# Mutating an antibody Fv against a YCII-related protein

The target is a YCII-related domain-containing protein from Oxalobacteraceae.

Target sequence: MEQIDQRYLVQQNKISDGETKPPVFAKVMRSKEGVFEGVSFIKSKEKATVMTIDEAKQAIKWATSKKPNAHEYITKVICVGQ

Starting Fv, numbered sequentially along each chain: VH: QVQLVQSGAEVKKPGASVKVSCKAFGYTSTGPLMHWVRQAPGQGLEWVGWIYFYKGKKNYAQKFQGRVTMTRDTSISTAYMELSRLRSDDTAVYYCARSDIGFNEMVIWGQGTMVTVSS VL: DIQMTQSPSSVSASVGDRVTIACRASESIINNANWYQQRPGKAPQLLIYATQILQSGVPSRFSGSGSGTDFTLTINSLQPEDFATYYCQQDLINHNTFGGGTKLEIK

The predicted pose of the binder on its target:
């Protein structure tokens, strides 16, 4: 029960591309101590970070506040394990 | 605190056009899309389309293709929707709605603009 | 285009009741289902996005569930302010579709 509801990816699509190009997915960067340091967006869904909803919200906040072209993207939370 | 304020009610005859405006107040949002949604009296919500506020790309529902034009003026934070060749079944409240930056959901809604099409 | 079929079209209930509203997509939308509340004479308001995530400020008596094609909105312990019309919506980038709405009326 809990595992199904707590598994998410964060994806982005560039608005100008719509659905004609695949999305990119968030990979969370952490320190040796496990401290959140930021997010990179990668093409491989399989290598992307699987998150709880709270972690996903943190990643979205970072991406939308730190990324200089954030307004060019649509960001979504998607459920994993389907 | 973001608000969307729309232009006032319009009464039009069949065959005419209407242009509804939607101005953002509160802060300058870098959110990607402005949506337009209409609701005929006593009916459900119907999506008309969106405009990508900063680059002007548009995407319209198939039903409205060829009759709707969405534009914007970024200098005054205002979006516009123009619907041409009006028919009586275009009578509806027209809403603008916008997401927060980086999101797609319609979080912030205008108050609605009633457009009445009657002979 | 993806159709969203919402049921029931109306429901009568009393304050304190639990209500469940269903929405079915004509093809899988994974978890791209949103729920909106519209009070009479007002613009719609977002309640839930990504199937189950409550929008900021939405009371915890609202919950969403589902995946693929079948989605539900549940309202626990109805309050007087919950008597409104509820819409589901799929929000793909290039196309949005609303359900037909469910009017929740006081019994």
């Amino acid at each position: 029960m809990e595992q199904i509801d707590q598994r998410y990816l964060v994806q982005q699509n560039k608005i100008s591309d719509g659905e004609t190009k695949p999305p990119v997915f968030a990979k969370v960067m952490r320190s040796k101590e496990g401290v959140f340091e930021g997010v990179s967006f990668i093409k491989s869904k399989e290598k992307a970070t699987v998150m709880t909803i709270d972690e996903a919200k943190q990643a979205i906040k970072w991406a939308t506040s730190k990324k200089p072209n954030a307004h060019e993207y649509i960001t979504k939370v998607i459920c994993v394990g389907q | 605190q973001v608000q969307l304020v729309q232009s006032g009610a319009e009464v039009k005859k069949p065959g005419a056009s209407v242009k509804v405006s939607c101005k953002a107040f509160g802060y300058t949002s870098t959110g990607p899309l402005m949506h337009w949604v209409r609701q005929a009296p006593g009916q459900g919500l119907e999506w008309v389309g969106w405009i990508y506020f900063y680059k002007g790309k548009k995407n319209y529902a198939q039903k409205f293709q060829g009759r709707v034009t969405m534009t914007r003026d970024t200098s005054i934070s205002t979006a516009y929707m123009e619907l041409s060749r009006l028919r009586s079944d275009d009578t509806a409240v027209y809403y603008c709605a916008r997401s927060d930056i980086g999101f797609n959901e319609m979080v912030i809604w205008g108050q609605g603009t009633m457009v009445t099409v009657s002979s | 285009d993806i159709q969203m079929t919402q049921s029931p079209s109306s429901v009568s209930a009393s304050v304190g009741d639990r209500v469940t509203i269903a929405c079915r997509a004509s093809e899988s939308i994974i978890n791209n289902a949103n729920w909106y509340q519209q009070r009479p004479g007002k613009a719609p308001q977002l309640l839930i996005y990504a199937t189950q995530i409550l929008q900021s400020g939405v009371p915890s008596r609202f919950s969403g569930s589902g995946s693929g094609t079948d989605f539900t909105l549940t309202i626990n312990s109805l309050q007087p302010e919950d008597f409104a019309t509820y819409y589901c919506q799929q929000d793909l980038i290039n196309h949005n579709t609303f359900g037909g709405g469910t009017k929740l009326e006081i019994k």

All structures and binding outcomes here are computed predictions, not experimental measurements.

1. The first mutation, VH F103->Y, adds a hydroxyl to a CDR-H3 ring that rests on target helix residue I60. It is disfavored by the calculation. The variant cannot be placed reliably on the target, so no contacts explain the result.

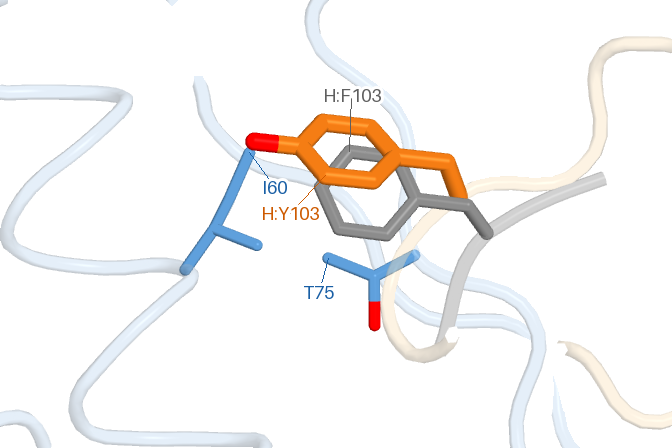
VH F103->Y near target I60 and T75, with the old side chain gray, the new one orange and target residues blue. Here and below, any dashes link polar atoms that lie close in one sampled model; a bond that most other predictions lack is treated as absent in the text.

2. VH Y54->F removes the hydroxyl from a CDR-H2 tyrosine lying against target H71. The predicted effect is negative, and the binding geometry is uncertain. Since the ring is retained, the hydroxyl may matter beside this polar histidine.

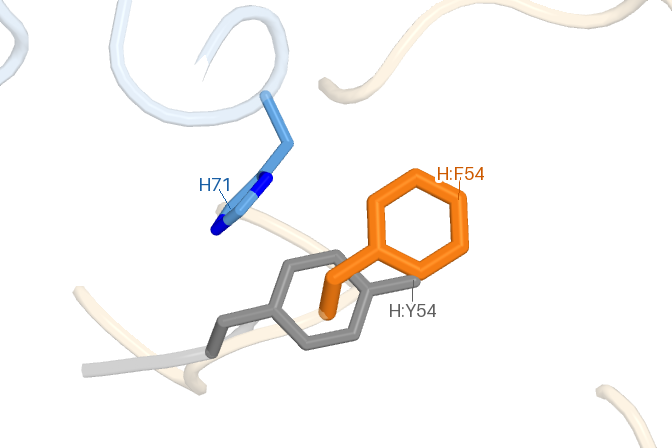
VH Y54->F beside target H71.

3. VH G102->Y + VL I93->W introduces two large aromatics. The CDR-H3 glycine hydrogen-bonds through its backbone to target T75, while the CDR-L3 isoleucine touches target N13, E19 and I74 and makes a backbone hydrogen bond to E19. The pair is disfavored by the calculation and yields no dependable complex. Crowding is plausible, but neither mutation can be blamed individually.

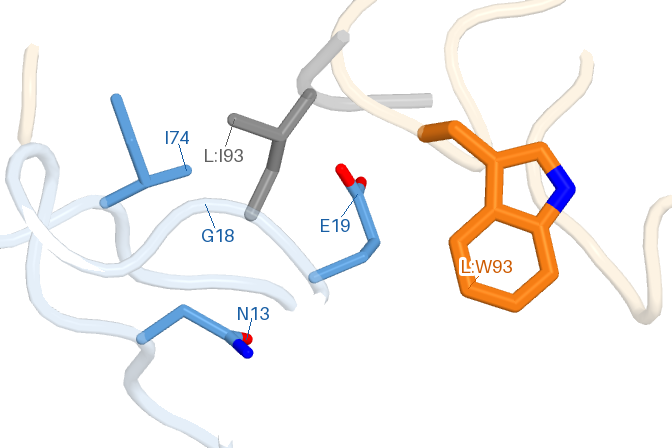
VL I93->W, overlaid on the earlier pose, with target N13, G18, E19 and I74.

4. VL I93->L changes only the branching of the side chain that meets target N13, E19 and I74. Here the predicted effect is negative, with no well-defined placement on the target. The site may need isoleucine's particular shape as well as its hydrophobicity.

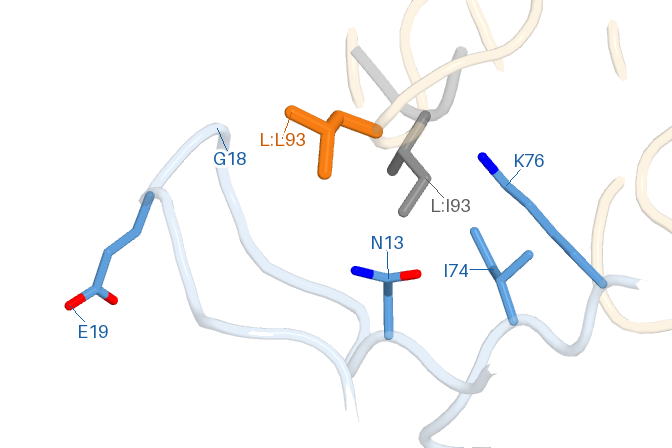
VL I93->L among target N13, G18, E19, I74 and K76.

5. VH N104->G deletes a CDR-H3 side chain that leans on target strand residue I74. The calculation disfavors it and leaves the pose unresolved. Glycine probably gives up that packing and may also loosen the loop.

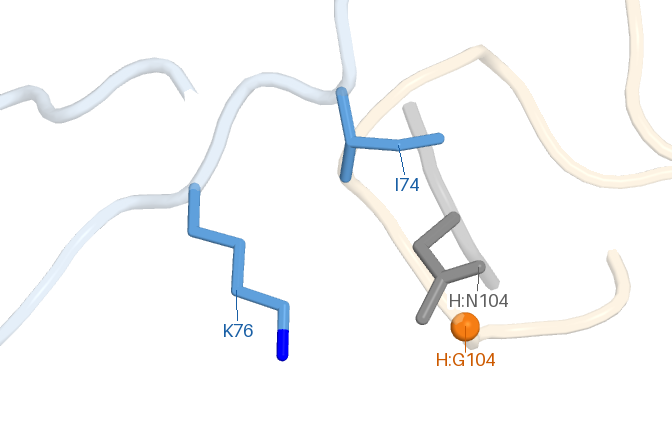
VH N104->G, overlaid on the earlier pose, with target I74 and K76.

6. VH G102->A + VH M106->A alters two CDR-H3 residues: the glycine hydrogen-bonded to target T75 and a methionine with no lasting target contact. Their predicted effect is negative, and no trustworthy arrangement emerges. The methionine might support the loop from within the Fv, although this step does not separate the mutations.

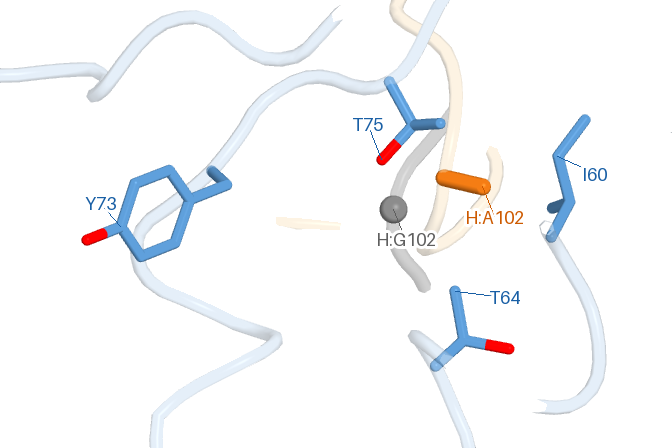
VH G102->A, overlaid on the earlier pose, with target I60, T64, Y73 and T75.

7. VH L33->D puts a carboxylate in place of a CDR-H1 leucine that contacts target I15 and I74. The mutation is disfavored by the calculation. Its contacts cannot be assigned, but burying a charge against two isoleucines is likely to be costly.

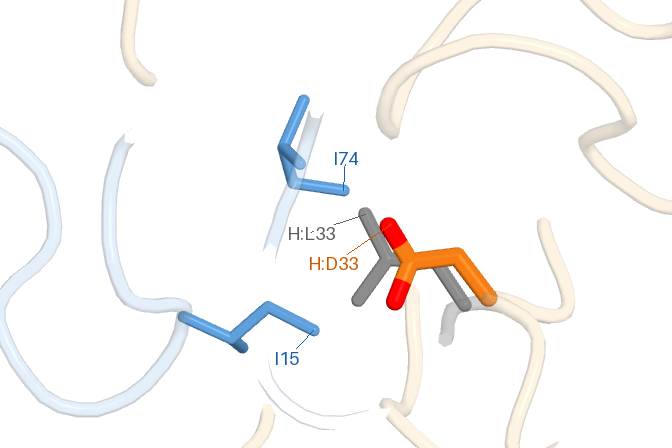
VH L33->D, overlaid on the earlier pose, with target I15 and I74.

8. VH P32->M replaces the neighboring proline, which also lies against target I15 and I74. The predicted effect is negative, and the complex is poorly defined. A flexible, unbranched side chain may hold CDR-H1 in shape less well than a ring does.

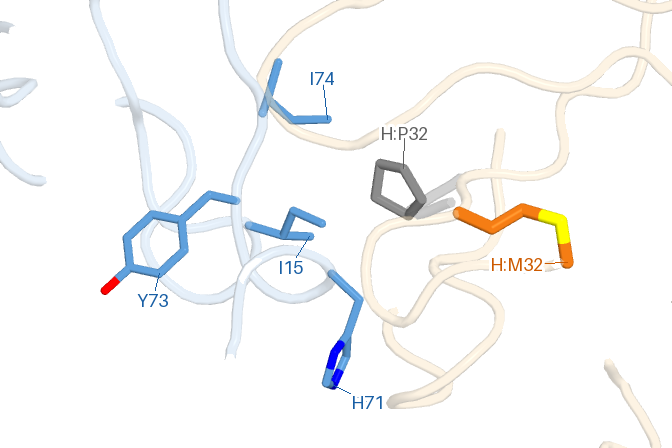
VH P32->M, overlaid on the earlier pose, with target I15, H71, Y73 and I74.

9. VH Y52->V exchanges a CDR-H2 ring on target loop residue I15 for a small branched group. It is disfavored by the calculation, so the starting Fv remains the parent sequence. No reliable pose is available, but valine is probably too short to cover I15.

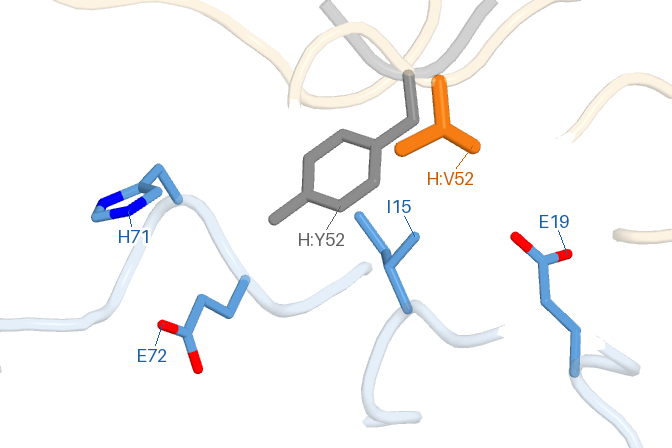
VH Y52->V with target I15, E19, H71 and E72.

10. VL I30->D places a charge at a CDR-L1 position that has no persistent target contact. The predicted effect is positive, and the mutation enters the parent sequence. Aspartate has no steady partner either. Meanwhile, VL I93 and VL N94 lose their backbone hydrogen bonds to target E19, and VL I93 no longer packs against it. These contacts do not explain the gain, though aspartate may suit an exposed site better.

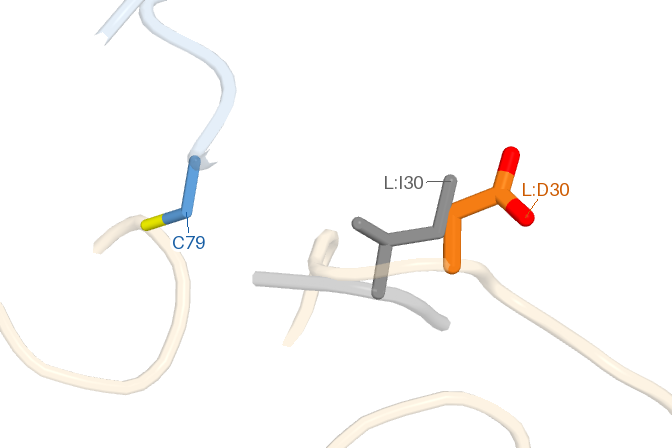
VL I30->D near target C79.

11. VH G102->A + VH F103->Y changes adjacent CDR-H3 residues. In the parent sequence, the glycine only grazes target I60, T64 and T75, and the phenylalanine rests on I60. The pair is favored by the calculation and is carried forward. Alanine brushes I60 and T75, tyrosine keeps the I60 contact, and VH K55 gains a salt bridge to target E72. Both mutations appeared in disfavored variants (steps 1 and 6), so context seems to matter: their pairing, the presence of VL D30 or the retention of VH M106.

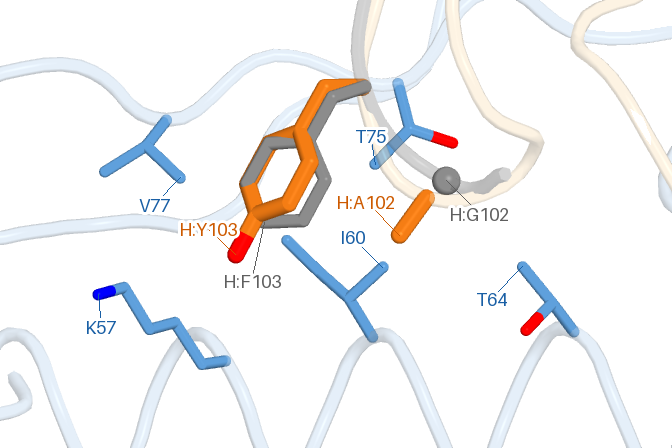
VH G102->A + VH F103->Y with target K57, I60, T64, T75 and V77.

12. VL I93->L is now made in the updated parent sequence, where isoleucine touches target N13, I74 and K76. The predicted effect is strongly negative. Leucine holds no stable contact, and the losses reach the other chain: VH P32 leaves target I74, VH K57 leaves target I15, and VH N59 loses its hydrogen bond to the target S16 backbone. Together with step 4, this suggests that the beta-branched isoleucine helps seat the whole Fv.

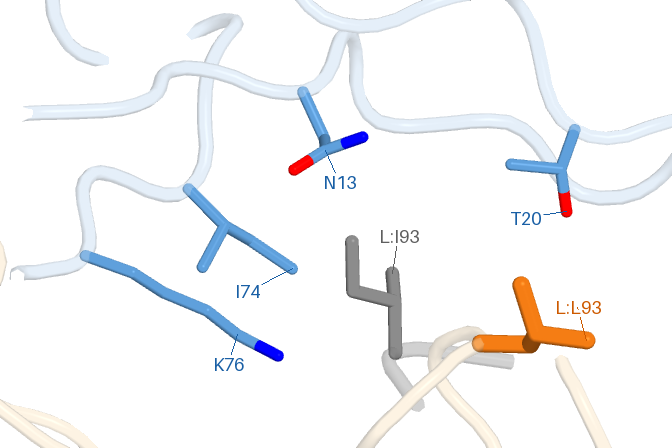
VL I93->L with target N13, T20, I74 and K76.

13. VH G31->L adds a hydrophobic side chain where CDR-H1 has no regular contact with the target. The calculation strongly disfavors it. Leucine reaches target T64 and H71, but VH L33 loses target I15, VH K55 loses its salt bridge to target E72, and VH N59 loses its hydrogen bond to the target G18 backbone. The added bulk probably shifts the loops, costing more than the new packing supplies.

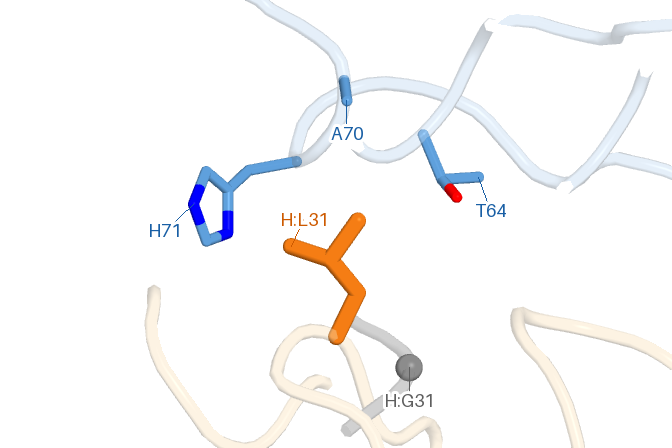
VH G31->L with target T64, A70 and H71.

14. VH P32->Y substitutes an aromatic residue for the proline against target I15 and I74. The predicted effect is positive, and the tyrosine joins the parent sequence. It makes no sustained target contact itself. Instead, VH I101 gains packing on target I74 and a backbone-to-backbone hydrogen bond with target T75, while VH Y103 reaches target K57. The contacts of VH L33, K55 and I101 with target I15, E72 and T64, respectively, disappear. The benefit appears indirect, perhaps from CDR-H3 settling against the target strand.

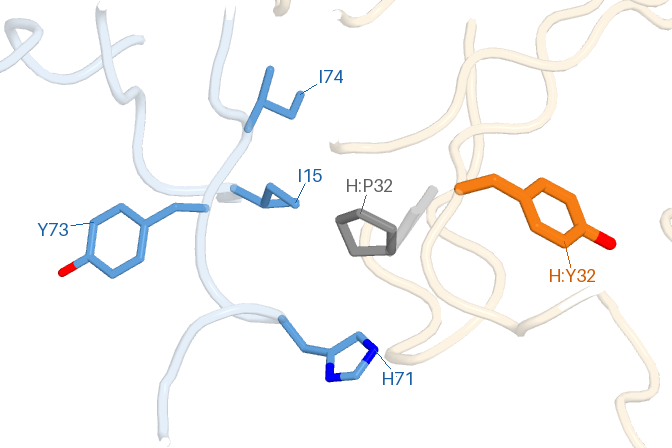
VH P32->Y with target I15, H71, Y73 and I74.

15. VL Q52->N shortens a CDR-L2 amide that hydrogen-bonds to target Y8 and touches target C79. The predicted effect is roughly neutral, and the parent sequence is kept. Asparagine retains the hydrogen bond but not the C79 contact, which therefore seems dispensable.

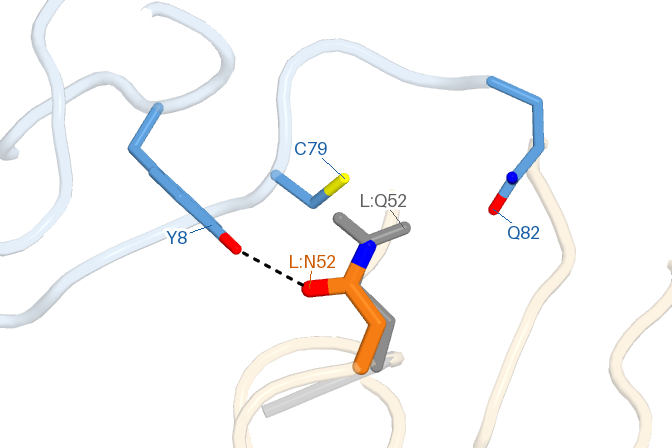
VL Q52->N with target Y8, C79 and Q82.

16. VL Q52->I offers the same target residues, Y8 and C79, a nonpolar side chain. It is neither favored nor disfavored to any clear degree, so glutamine stays. Isoleucine lies against both residues, and this packing may compensate for the missing hydrogen bond.

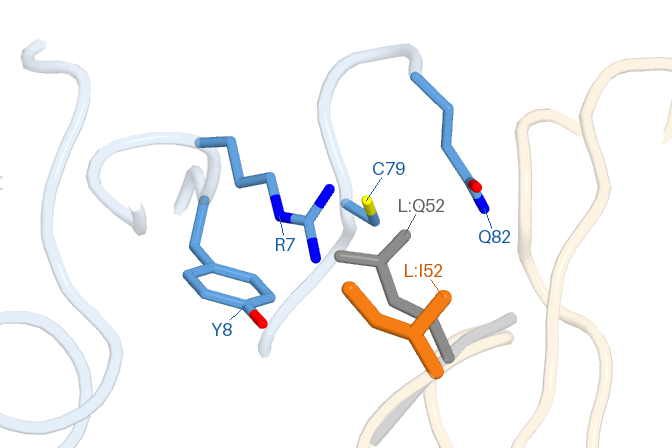
VL Q52->I with target R7, Y8, C79 and Q82.

The best design carries VH P32->Y + VH G102->A + VH F103->Y + VL I30->D. The calculation strongly favors it over the starting Fv and models its interface with confidence.

Final sequence: VH: QVQLVQSGAEVKKPGASVKVSCKAFGYTSTGYLMHWVRQAPGQGLEWVGWIYFYKGKKNYAQKFQGRVTMTRDTSISTAYMELSRLRSDDTAVYYCARSDIAYNEMVIWGQGTMVTVSS VL: DIQMTQSPSSVSASVGDRVTIACRASESIDNNANWYQQRPGKAPQLLIYATQILQSGVPSRFSGSGSGTDFTLTINSLQPEDFATYYCQQDLINHNTFGGGTKLEIK

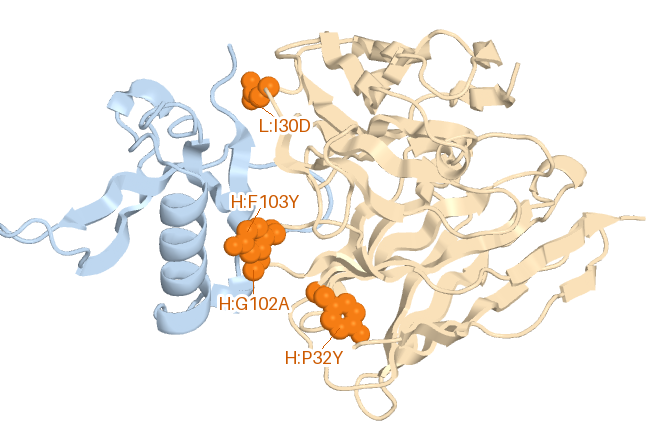
The final complex, with the target pale blue, the Fv pale orange and side chains that differ from the start as orange spheres.

The predictions favor a binder that covers the target strand from I74 to C79. In the final model, VH L33, I101 and N104 and VL I93 surround target I74, while VH I101 and Y103 pair their backbones with that of target T75. Target K76 takes a salt bridge from VL D91 and a hydrogen bond from VL N32. Aromatic rings cover the flanks, with VH W50 and Y52 on target I15, VH Y54 on target H71, and VH Y103 on target K57, I60 and V77. VH K57, K58 and N59 hold the target loop from I15 to G18.

The preferred side chains are isoleucine at VL 93, leucine at VH 33, asparagine at VH 104, and tyrosine at VH 32, 52 and 54. Alanine at VH 102 and tyrosine at VH 103 are favored as a pair. Aspartate is favored at VL 30 and forms a salt bridge with target K45 in the final model, whereas VL 52 accepts either an amide or isoleucine. The predictions argue against aspartate at VH 33, leucine at VH 31, methionine at VH 32, trimming VH 52 or 104, and even the conservative change to leucine at VL 93.